The target is 8-oxo-dGTP diphosphatase from Spirochaetota.

Target sequence: MRSMRVVAAVIIKDGRIFAAQRNAFGPLAGKWEFPGGKIKEGESPVCALKREIREELGIEIEVHSPFLTVDHSYPTFDITLESYRCSLTEGTITLNEHLSCGWFSLEELERLDWAAADLPIVSHLGRELG

Starting nanobody, numbered sequentially along the chain: QVQLVESGGGSVQAGGSLRLSCAASGSISSFSLLAWFRQAPGKGREGVAVIINGRSHSDAVKGRFTISQDNAKNTLYLQMNSLKPEDTAMYYCAAGQPRIYYSAEEAEPPFTYWGQGTQVTVSS

Computed backbone of the complex, before any changes:
């Protein structure tokens, strides 16, 4: 029933794309994702994304433009995942909620074990950059 | 070169509590990833709580398990409250380091050290 509205950052630096590995519990344990989180009531998507990236990774980003919006159904909830093109502006990555992360080429990105909702974003990157 | 040894498991009635301990032969404070996993018969191993870079994470929605570390005693803990029969499993502590990878070929499992496990059995 309940649909969650989530933002995600597609951060590109020096031609490489950032991905993060989810923590060790839950149905998506250890899956790879574009980092982000839920939009709070009354919060703009851009503000939500900057806040989530600051909280999770300890960095500041610039949010440039929408990239792809994905609607996905998991067994117990629906998600609308709004991804944005971003760049890293300040800070050193600190993993506060993720097991690991990395900067990957497109070919390498496609080999990661992605959360299902994030797969369309990976495919779209392949069409845009490939 | 690090050994992890769990203790504190045993049998308990539903609704009860147990505190698991994980003693480390090396410095536990040198790891940025510390976790408790469990595995019930016929099931895959699943994480139940993790400390990432000094921050504790657990399934807060369920609210029954709390992970903590005591660097002075070189020990990781799992406090388990309101136990249910479905919590019956072998419980493992694990340690590792988070990494920032610059290629997929460098990627390794984040948890590199594992204990041998301690059994928790919850009867109804």
């Amino acid at each position: 029933m309940r649909s969650m509205r989530v933002v995600a950052a597609v951060i590109i630096k020096d031609g490489r794309i950032f991905a993060a590995q989810r923590n060790a519990f839950g149905p998506l344990a250890g899956k790879w994702e574009f980092p982000g989180g839920k939009i709070k009531e009354g919060e703009s998507p851009v503000c939500a994304l900057k806040r989530e990236i600051r909280e999770e990774l300890g960095i500041e980003i610039e949010v440039h433009s929408p990239f792809l919006t994905v609607d996905h159904s998991y067994p117990t909830f629906d998600i609308t995942l709004e991804s944005y093109r971003c760049s890293l502006t300040e800070g050193t990555i600190t993993l506060n909620e993720h097991l690991s992360c990395g900067w990957f080429s497109l070919e390498e990105l496609e080999r990661l074990d992605w959360a299902a909702a994030d797969l369309p974003i990976v495919s779209h990157l392949g069409r845009e950059l490939g | 070169q690090v050994q992890l040894v769990e203790s504190g498991g045993g049998s308990v009635q539903a609704g009860g509590s147990l505190r698991l301990s994980c003693a480390a032969s090396g410095s536990i404070s040198s790891f940025s990833l510390l976790a408790w996993f469990r595995q019930a018969p016929g099931k895959g191993r699943e994480g139940v709580a993790v400390i990432i870079n000094g921050r504790s994470h657990s399934d807060a929605v369920k609210g029954r398990f709390t992970i903590s570390q005591d660097n002075a005693k070189n020990t990781l803990y799992l406090q388990m409250n309101s136990l249910k029969p479905e919590d019956t499993a072998m419980y493992y502590c694990a340690a590792g380091q988070p990494r920032i990878y610059y290629s997929a070929e460098e990627a390794e499992p984040p948890f590199t050290y594992w204990g041998q496990g301690t059994q928790v059995t919850v009867s109804s």

All structures and binding outcomes described here come from computational prediction, not measurement.

## Phe111 to proline

The first mutant has proline in place of Phe111, a binder CDR3 residue that rests against target Leu99. Computed against the parent, here the starting design, the substitution is negative for binding and is not kept. Proline makes no lasting contact with the target. A new hydrogen bond from binder Asn53 to target Asn96 apparently cannot offset the lost hydrophobic packing.

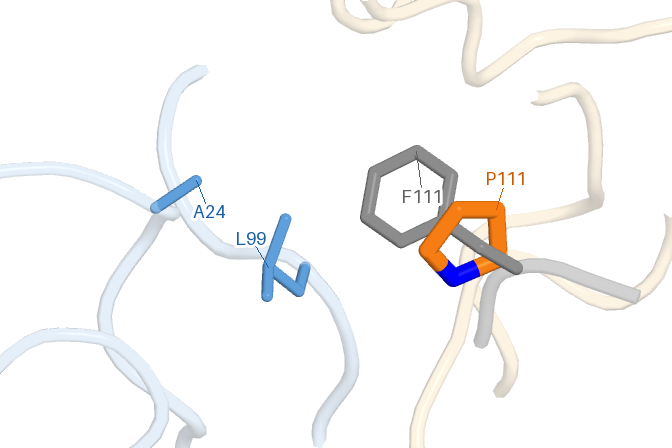
Proline (orange) in place of Phe111 (gray), with target Ala24 and Leu99 in blue. In every panel, a dashed line is a polar contact in that particular model; some don't hold up in repeat predictions, and the text doesn't count them.

## Arg99 to serine

This mutant has serine in place of binder Arg99, whose backbone hydrogen-bonds to that of target Cys101. Predicted binding is essentially unaffected, and arginine stays. Serine makes the same bond, which involves no side-chain atoms.

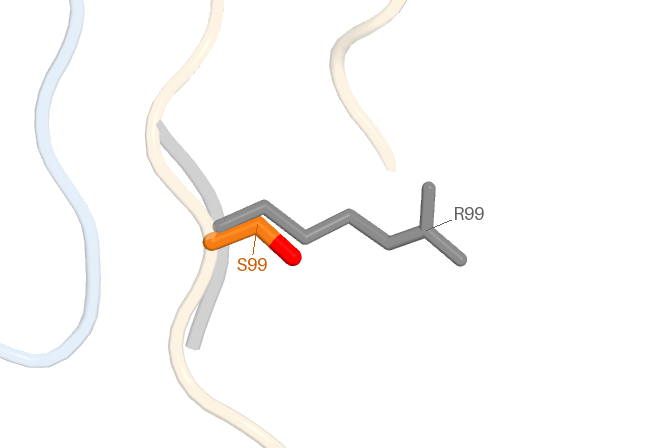
Serine in place of binder Arg99, with no target residue near enough to show.

## Phe111 to arginine

Arginine in place of binder Phe111 exchanges the ring on target Leu99 for a charged side chain. The mutant is expected to bind far less tightly than the parent and is discarded. Arginine finds no stable partner, and neighboring Pro110 also leaves target Leu99, although binder Asn53 gains a hydrogen bond to target Asn96. A charge probably suits this nonpolar spot poorly.

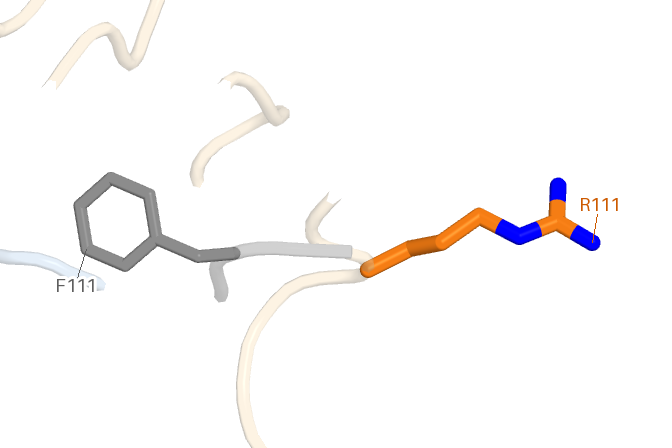
Arginine in place of binder Phe111, with the parent overlaid on the new pose.

## Phe111 to serine

Serine in place of binder Phe111 puts a small polar group where the ring meets target Leu99. The prediction: a much worse binder, so the parent stands. Serine does not engage the target, binder Pro110 loses target Leu99, and binder Ala104 loses target Phe104. Binder Asn53 again bonds to target Asn96, but the scattered losses suggest that the ring helps position CDR3.

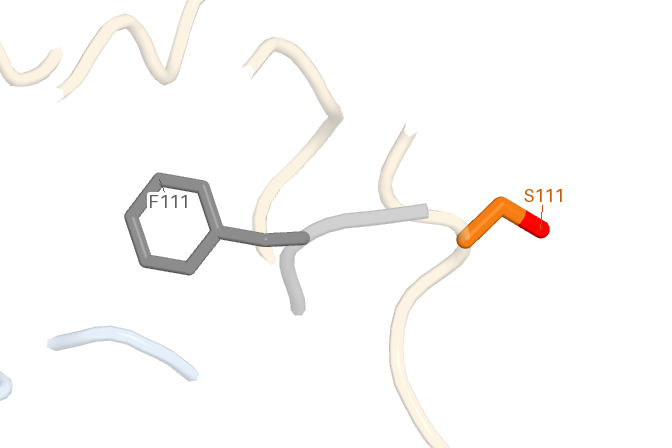
Serine in place of binder Phe111, with the parent superimposed on the new pose.

## Phe111 to alanine

Alanine in place of binder Phe111 trims the side chain that touches target Leu99 to a methyl group. Its modelled affinity comes out far behind the parent's, and it is dropped. The contact with Leu99 disappears while the other contacts hold, which implies that the position needs bulk as well as nonpolar character.

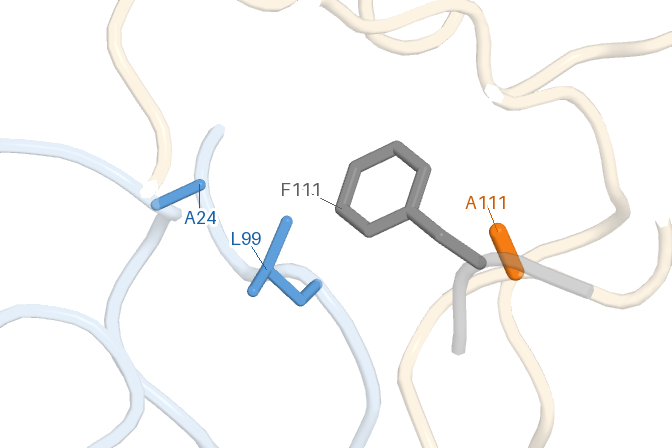
Alanine in place of binder Phe111, with target Ala24 and Leu99.

## Asp59 to tryptophan

In CDR2, the mutant has tryptophan in place of Asp59, which lies against target Phe25. If tested, it is expected to come out level with the parent, so aspartate remains. Tryptophan also contacts Phe25, and binder Arg99 adds a backbone hydrogen bond to target Leu99. A large aromatic surface seems to offer little here.

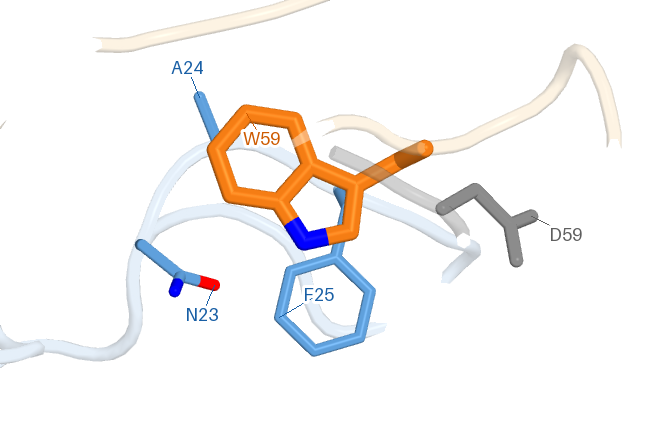
Tryptophan in place of binder Asp59, with target Asn23, Ala24 and Phe25.

## Arg99 to phenylalanine

Phenylalanine in place of binder Arg99 changes the residue whose main chain pairs with target Cys101. The computed effect on binding is flat, and the parent is retained. The backbone bond persists, as it does with serine, suggesting that the target is largely indifferent to this side chain.

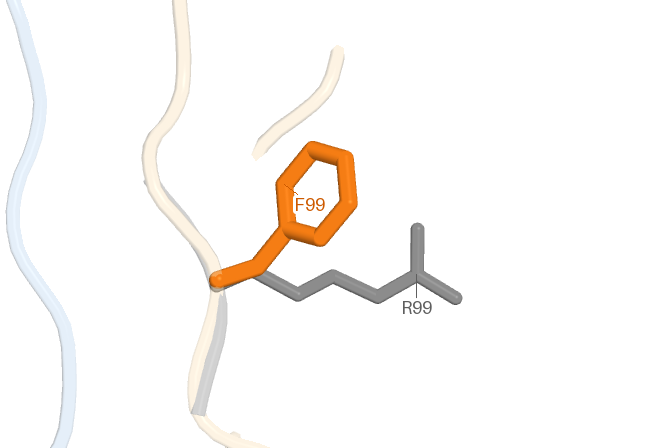
Phenylalanine in place of binder Arg99, with no target residue close enough to draw.

## Asn53 to serine

This mutant carries serine in place of binder Asn53, which only grazes target Thr94, Leu95 and Asn96. As for binding, the prediction is about unchanged, and asparagine stays. Serine hydrogen-bonds to the backbone of target Leu95, while binder Asp59 loses contact with target Phe25. These changes may cancel, or each may matter little.

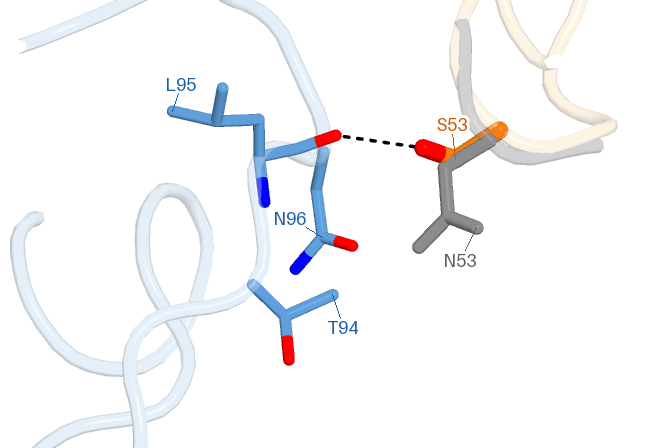
Serine in place of binder Asn53, with target Thr94, Leu95 and Asn96.

## Tyr101 to phenylalanine

Phenylalanine in place of binder Tyr101 removes a hydroxyl group. The tyrosine sits against target Ser100 and Phe104 and shares backbone hydrogen bonds with target Cys101 and Trp103. The mutant is predicted to bind about as well as the parent and is not adopted. It preserves all these contacts and also reaches target Trp32, so the hydroxyl appears dispensable.

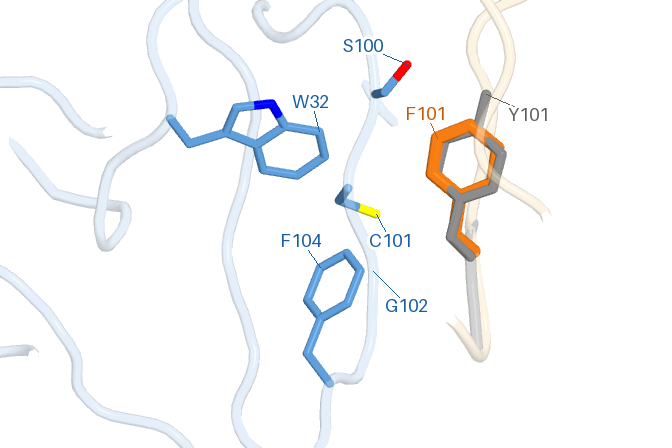
Phenylalanine in place of binder Tyr101, with target Trp32, Ser100, Cys101, Gly102 and Phe104.

## His57 to tyrosine

The substitution is tyrosine in place of binder His57, which contacts target Phe25 and Glu97 and hydrogen-bonds to the backbone of target Asn96. The prediction: a better binder, which becomes the parent.

Tyrosine itself only brushes target Phe25, but CDR2 rearranges its contacts. Binder Ile52 trades target Glu97 for Leu95, and binder Asn53 packs against and hydrogen-bonds to target Asn96. Binder Arg55 and Asp59 lose their packing with target Asn96 and Phe25, respectively. Tyrosine's own contacts do not explain the gain, which may come from how the loop settles.

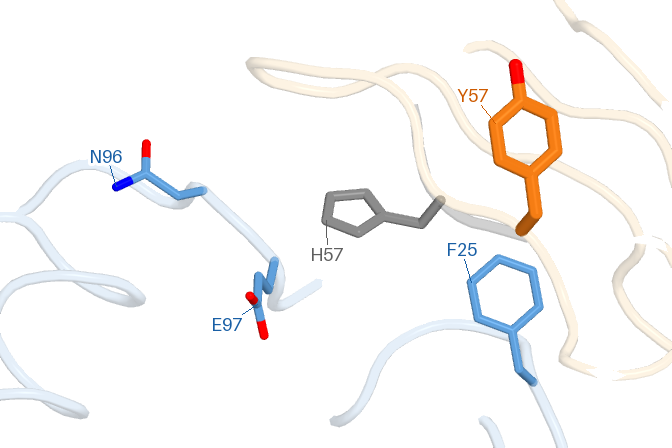
Tyrosine in place of binder His57, with target Phe25, Asn96 and Glu97.

## Phe111 to valine

On the Tyr57 parent, valine in place of Phe111 shortens the hydrophobic side chain that meets target Leu99. Predicted affinity comes out behind the parent's, and phenylalanine stays.

Valine holds no steady contact. Binder Pro98 gains target Leu99 and Ser100, but binder Leu33 loses target Leu99, and hydrogen bonds from binder Ser56 to target Asn23 and from binder Arg99 to target Cys101 disappear. Valine and proline cost less than alanine, serine or arginine, perhaps because they retain some compact nonpolar bulk, although valine is judged against a different parent.

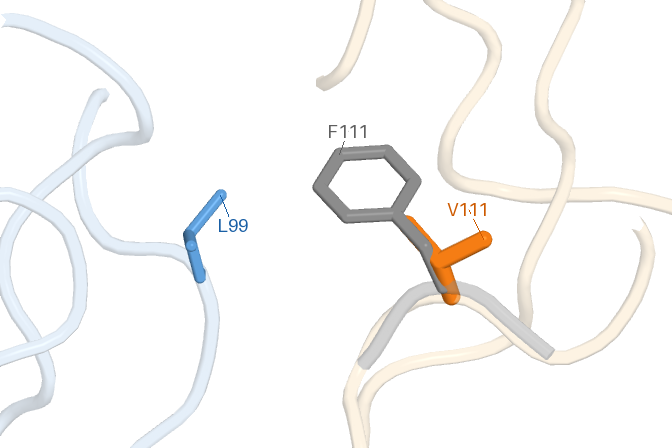
Valine in place of binder Phe111, with target Leu99.

## Ser58 to asparagine

The mutant has asparagine in place of binder Ser58, which in the current parent touches target Phe25. In a binding test it would be expected to match the parent, and it is not carried forward. Asparagine keeps the contact, and binder Asn53 adds a hydrogen bond to the backbone of target Leu95. The site seems to tolerate a slightly larger polar residue.

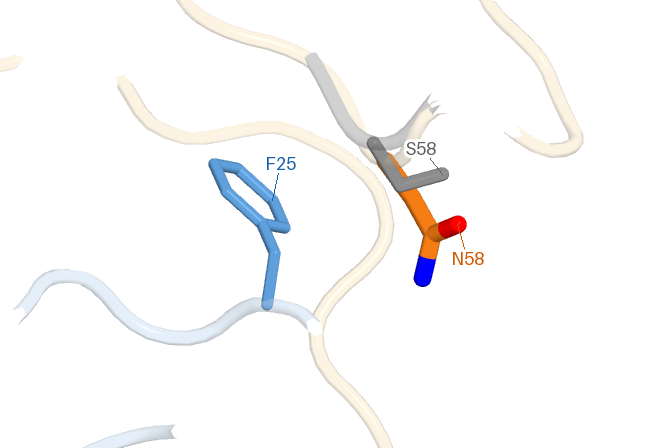
Asparagine in place of binder Ser58, with target Phe25.

## Ser58 to arginine and Arg99 to histidine

This mutant combines arginine in place of binder Ser58, which contacts target Phe25, with histidine in place of binder Arg99, the backbone partner of target Cys101. Computed against the parent, the pair is negative for binding, and neither is kept.

Histidine preserves the backbone bond, whereas Arg58 only skims target Phe25. Binder Ile52 shifts from target Leu95 to Glu97, binder Arg55 replaces Asn53 in packing against target Asn96, binder Tyr57 gains target Phe25, and binder Ser56 loses its bond to target Asn23. Given the tolerance at position 99, Arg58 is the likelier cause, but neither substitution is examined alone.

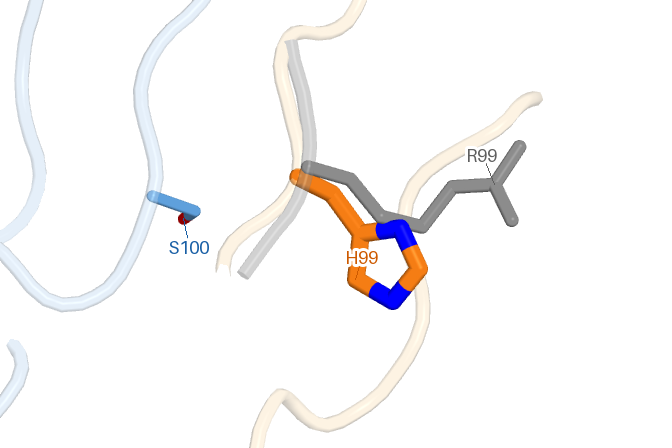
Histidine in place of binder Arg99, with target Ser100.

## Ala104 to leucine

Leucine in place of binder Ala104 enlarges a CDR3 residue that lies against target Phe104 and Glu108. With this substitution, predicted binding improves, and the mutant becomes the parent.

Leucine keeps those contacts, extends to target Arg111 and Leu112, and hydrogen-bonds through its backbone to target Glu108. Binder Arg99 also gains a backbone bond to target Leu99, and binder Tyr101 reaches target Trp32. The longer side chain probably covers nonpolar surface along the target helix that alanine leaves exposed.

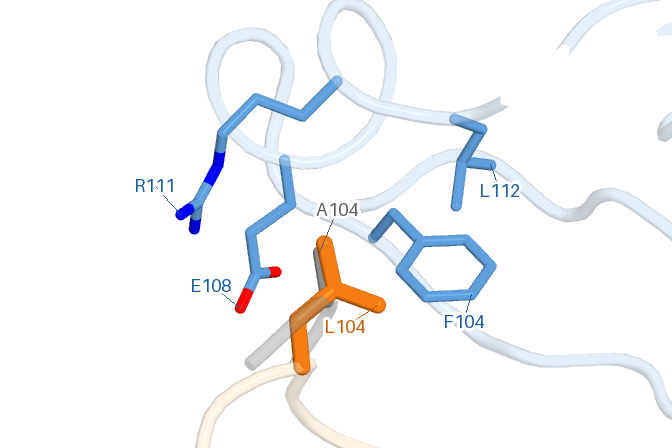
Leucine in place of binder Ala104, with target Phe104, Glu108, Arg111 and Leu112.

## Ser58 to alanine

Alanine in place of binder Ser58 removes the hydroxyl from a residue touching target Phe25. The mutant is expected to bind about as tightly as the parent, so serine stays. Alanine makes the same contact, suggesting that a modest, uncharged side chain is sufficient.

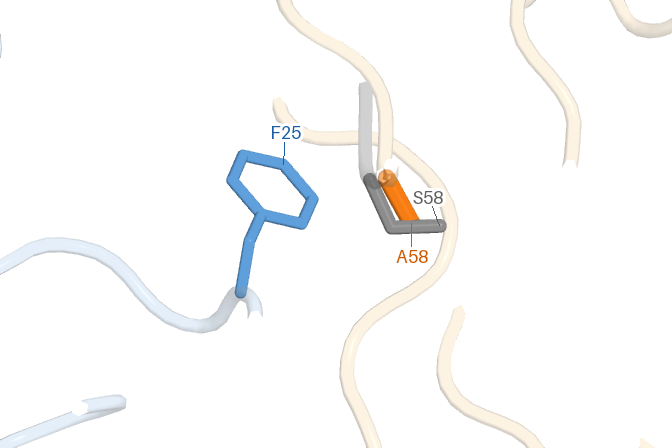
Alanine in place of binder Ser58, with target Phe25.

## Tyr57 to arginine

The substitution is arginine in place of binder Tyr57, which has only glancing contact with target Phe25. The modelled result: no real change in binding, and tyrosine remains.

Arginine lies against target Phe25, hydrogen-bonds to the backbone of target Asn96 and forms a salt bridge with target Glu97. Binder Ile52 and Asp59 regain target Glu97 and Phe25, respectively. However, binder Ser56 and Ser58 leave Phe25, and binder Asn53 moves its hydrogen bond from target Asn96 to the Leu95 backbone. CDR2 appears to exchange one set of contacts for another of similar worth.

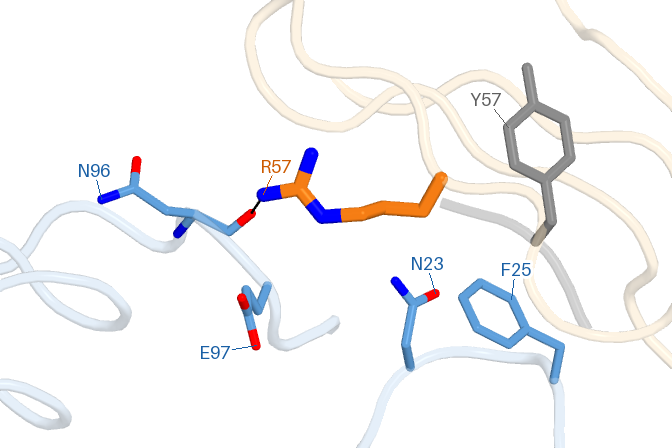
Arginine in place of binder Tyr57, with target Asn23, Phe25, Asn96 and Glu97 and the parent overlaid on the new pose.

## Pro98 to lysine and Ala107 to leucine

This CDR3 mutant has lysine in place of Pro98, which contacts target Leu95, and leucine in place of Ala107, which has no consistent target contact. Its predicted affinity comes out ahead of the parent's, and both substitutions are kept.

Lysine stays against target Leu95 and adds a hydrogen bond to its backbone, while binder Leu107 meets target Trp32. Binder Ile52 gains target Glu97. In exchange, binder Tyr101 loses target Trp32, binder Leu104 loses target Phe104, and binder Arg99 loses its backbone bond to target Leu99. The new hydrogen bond, the new hydrophobic contact or both could account for the gain.

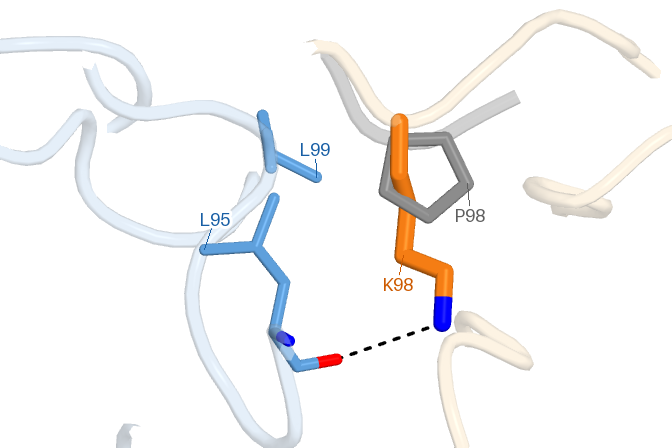
Lysine in place of binder Pro98, with target Leu95 and Leu99.

## The best design and what the target favors

The best design carries Tyr57, Lys98, Leu104 and Leu107. It is predicted to bind far better than the starting nanobody, and its interface is modelled with confidence.

Final sequence: QVQLVESGGGSVQAGGSLRLSCAASGSISSFSLLAWFRQAPGKGREGVAVIINGRSYSDAVKGRFTISQDNAKNTLYLQMNSLKPEDTAMYYCAAGQKRIYYSLEELEPPFTYWGQGTQVTVSS

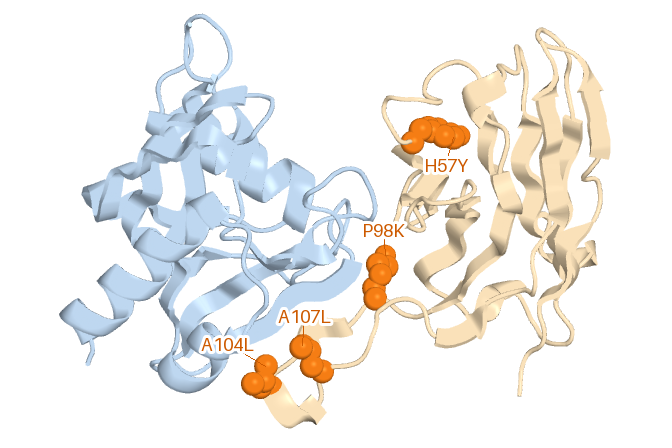
The final complex, with the target in pale blue, the binder in pale orange and the side chains that differ from the start as orange spheres.

The predictions favor a binder whose CDR3 pairs with the target strand at Cys101 and Trp103, through the backbone of binder positions 99 and 101. Position 99 accepts varied side chains, and position 101 takes tyrosine or phenylalanine. Binder Ile100 and Tyr102 pack alongside, and framework Phe37 and Gly47 hold target Ala24, though none of these is varied.

Hydrophobic contacts around this pairing appear to matter most. The predictions favor phenylalanine at binder position 111, where it joins Leu33 and Pro110 around target Leu99, and leucine over alanine at binder position 104, against the target helix. Binder Lys98 and Leu107, facing target Leu95 and Trp32, are supported only as a pair. In CDR2, near target Phe25 and Asn96, tyrosine or arginine is favored at position 57, and a small uncharged residue suffices at 58.

The main thing to avoid is a smaller, polar or charged residue at binder position 111, where every replacement tried lowers predicted binding. Arginine at binder position 58 is also suspect. An added hydrogen bond or salt bridge in CDR2 does not by itself ensure a predicted gain, so each is best weighed against the contacts it displaces.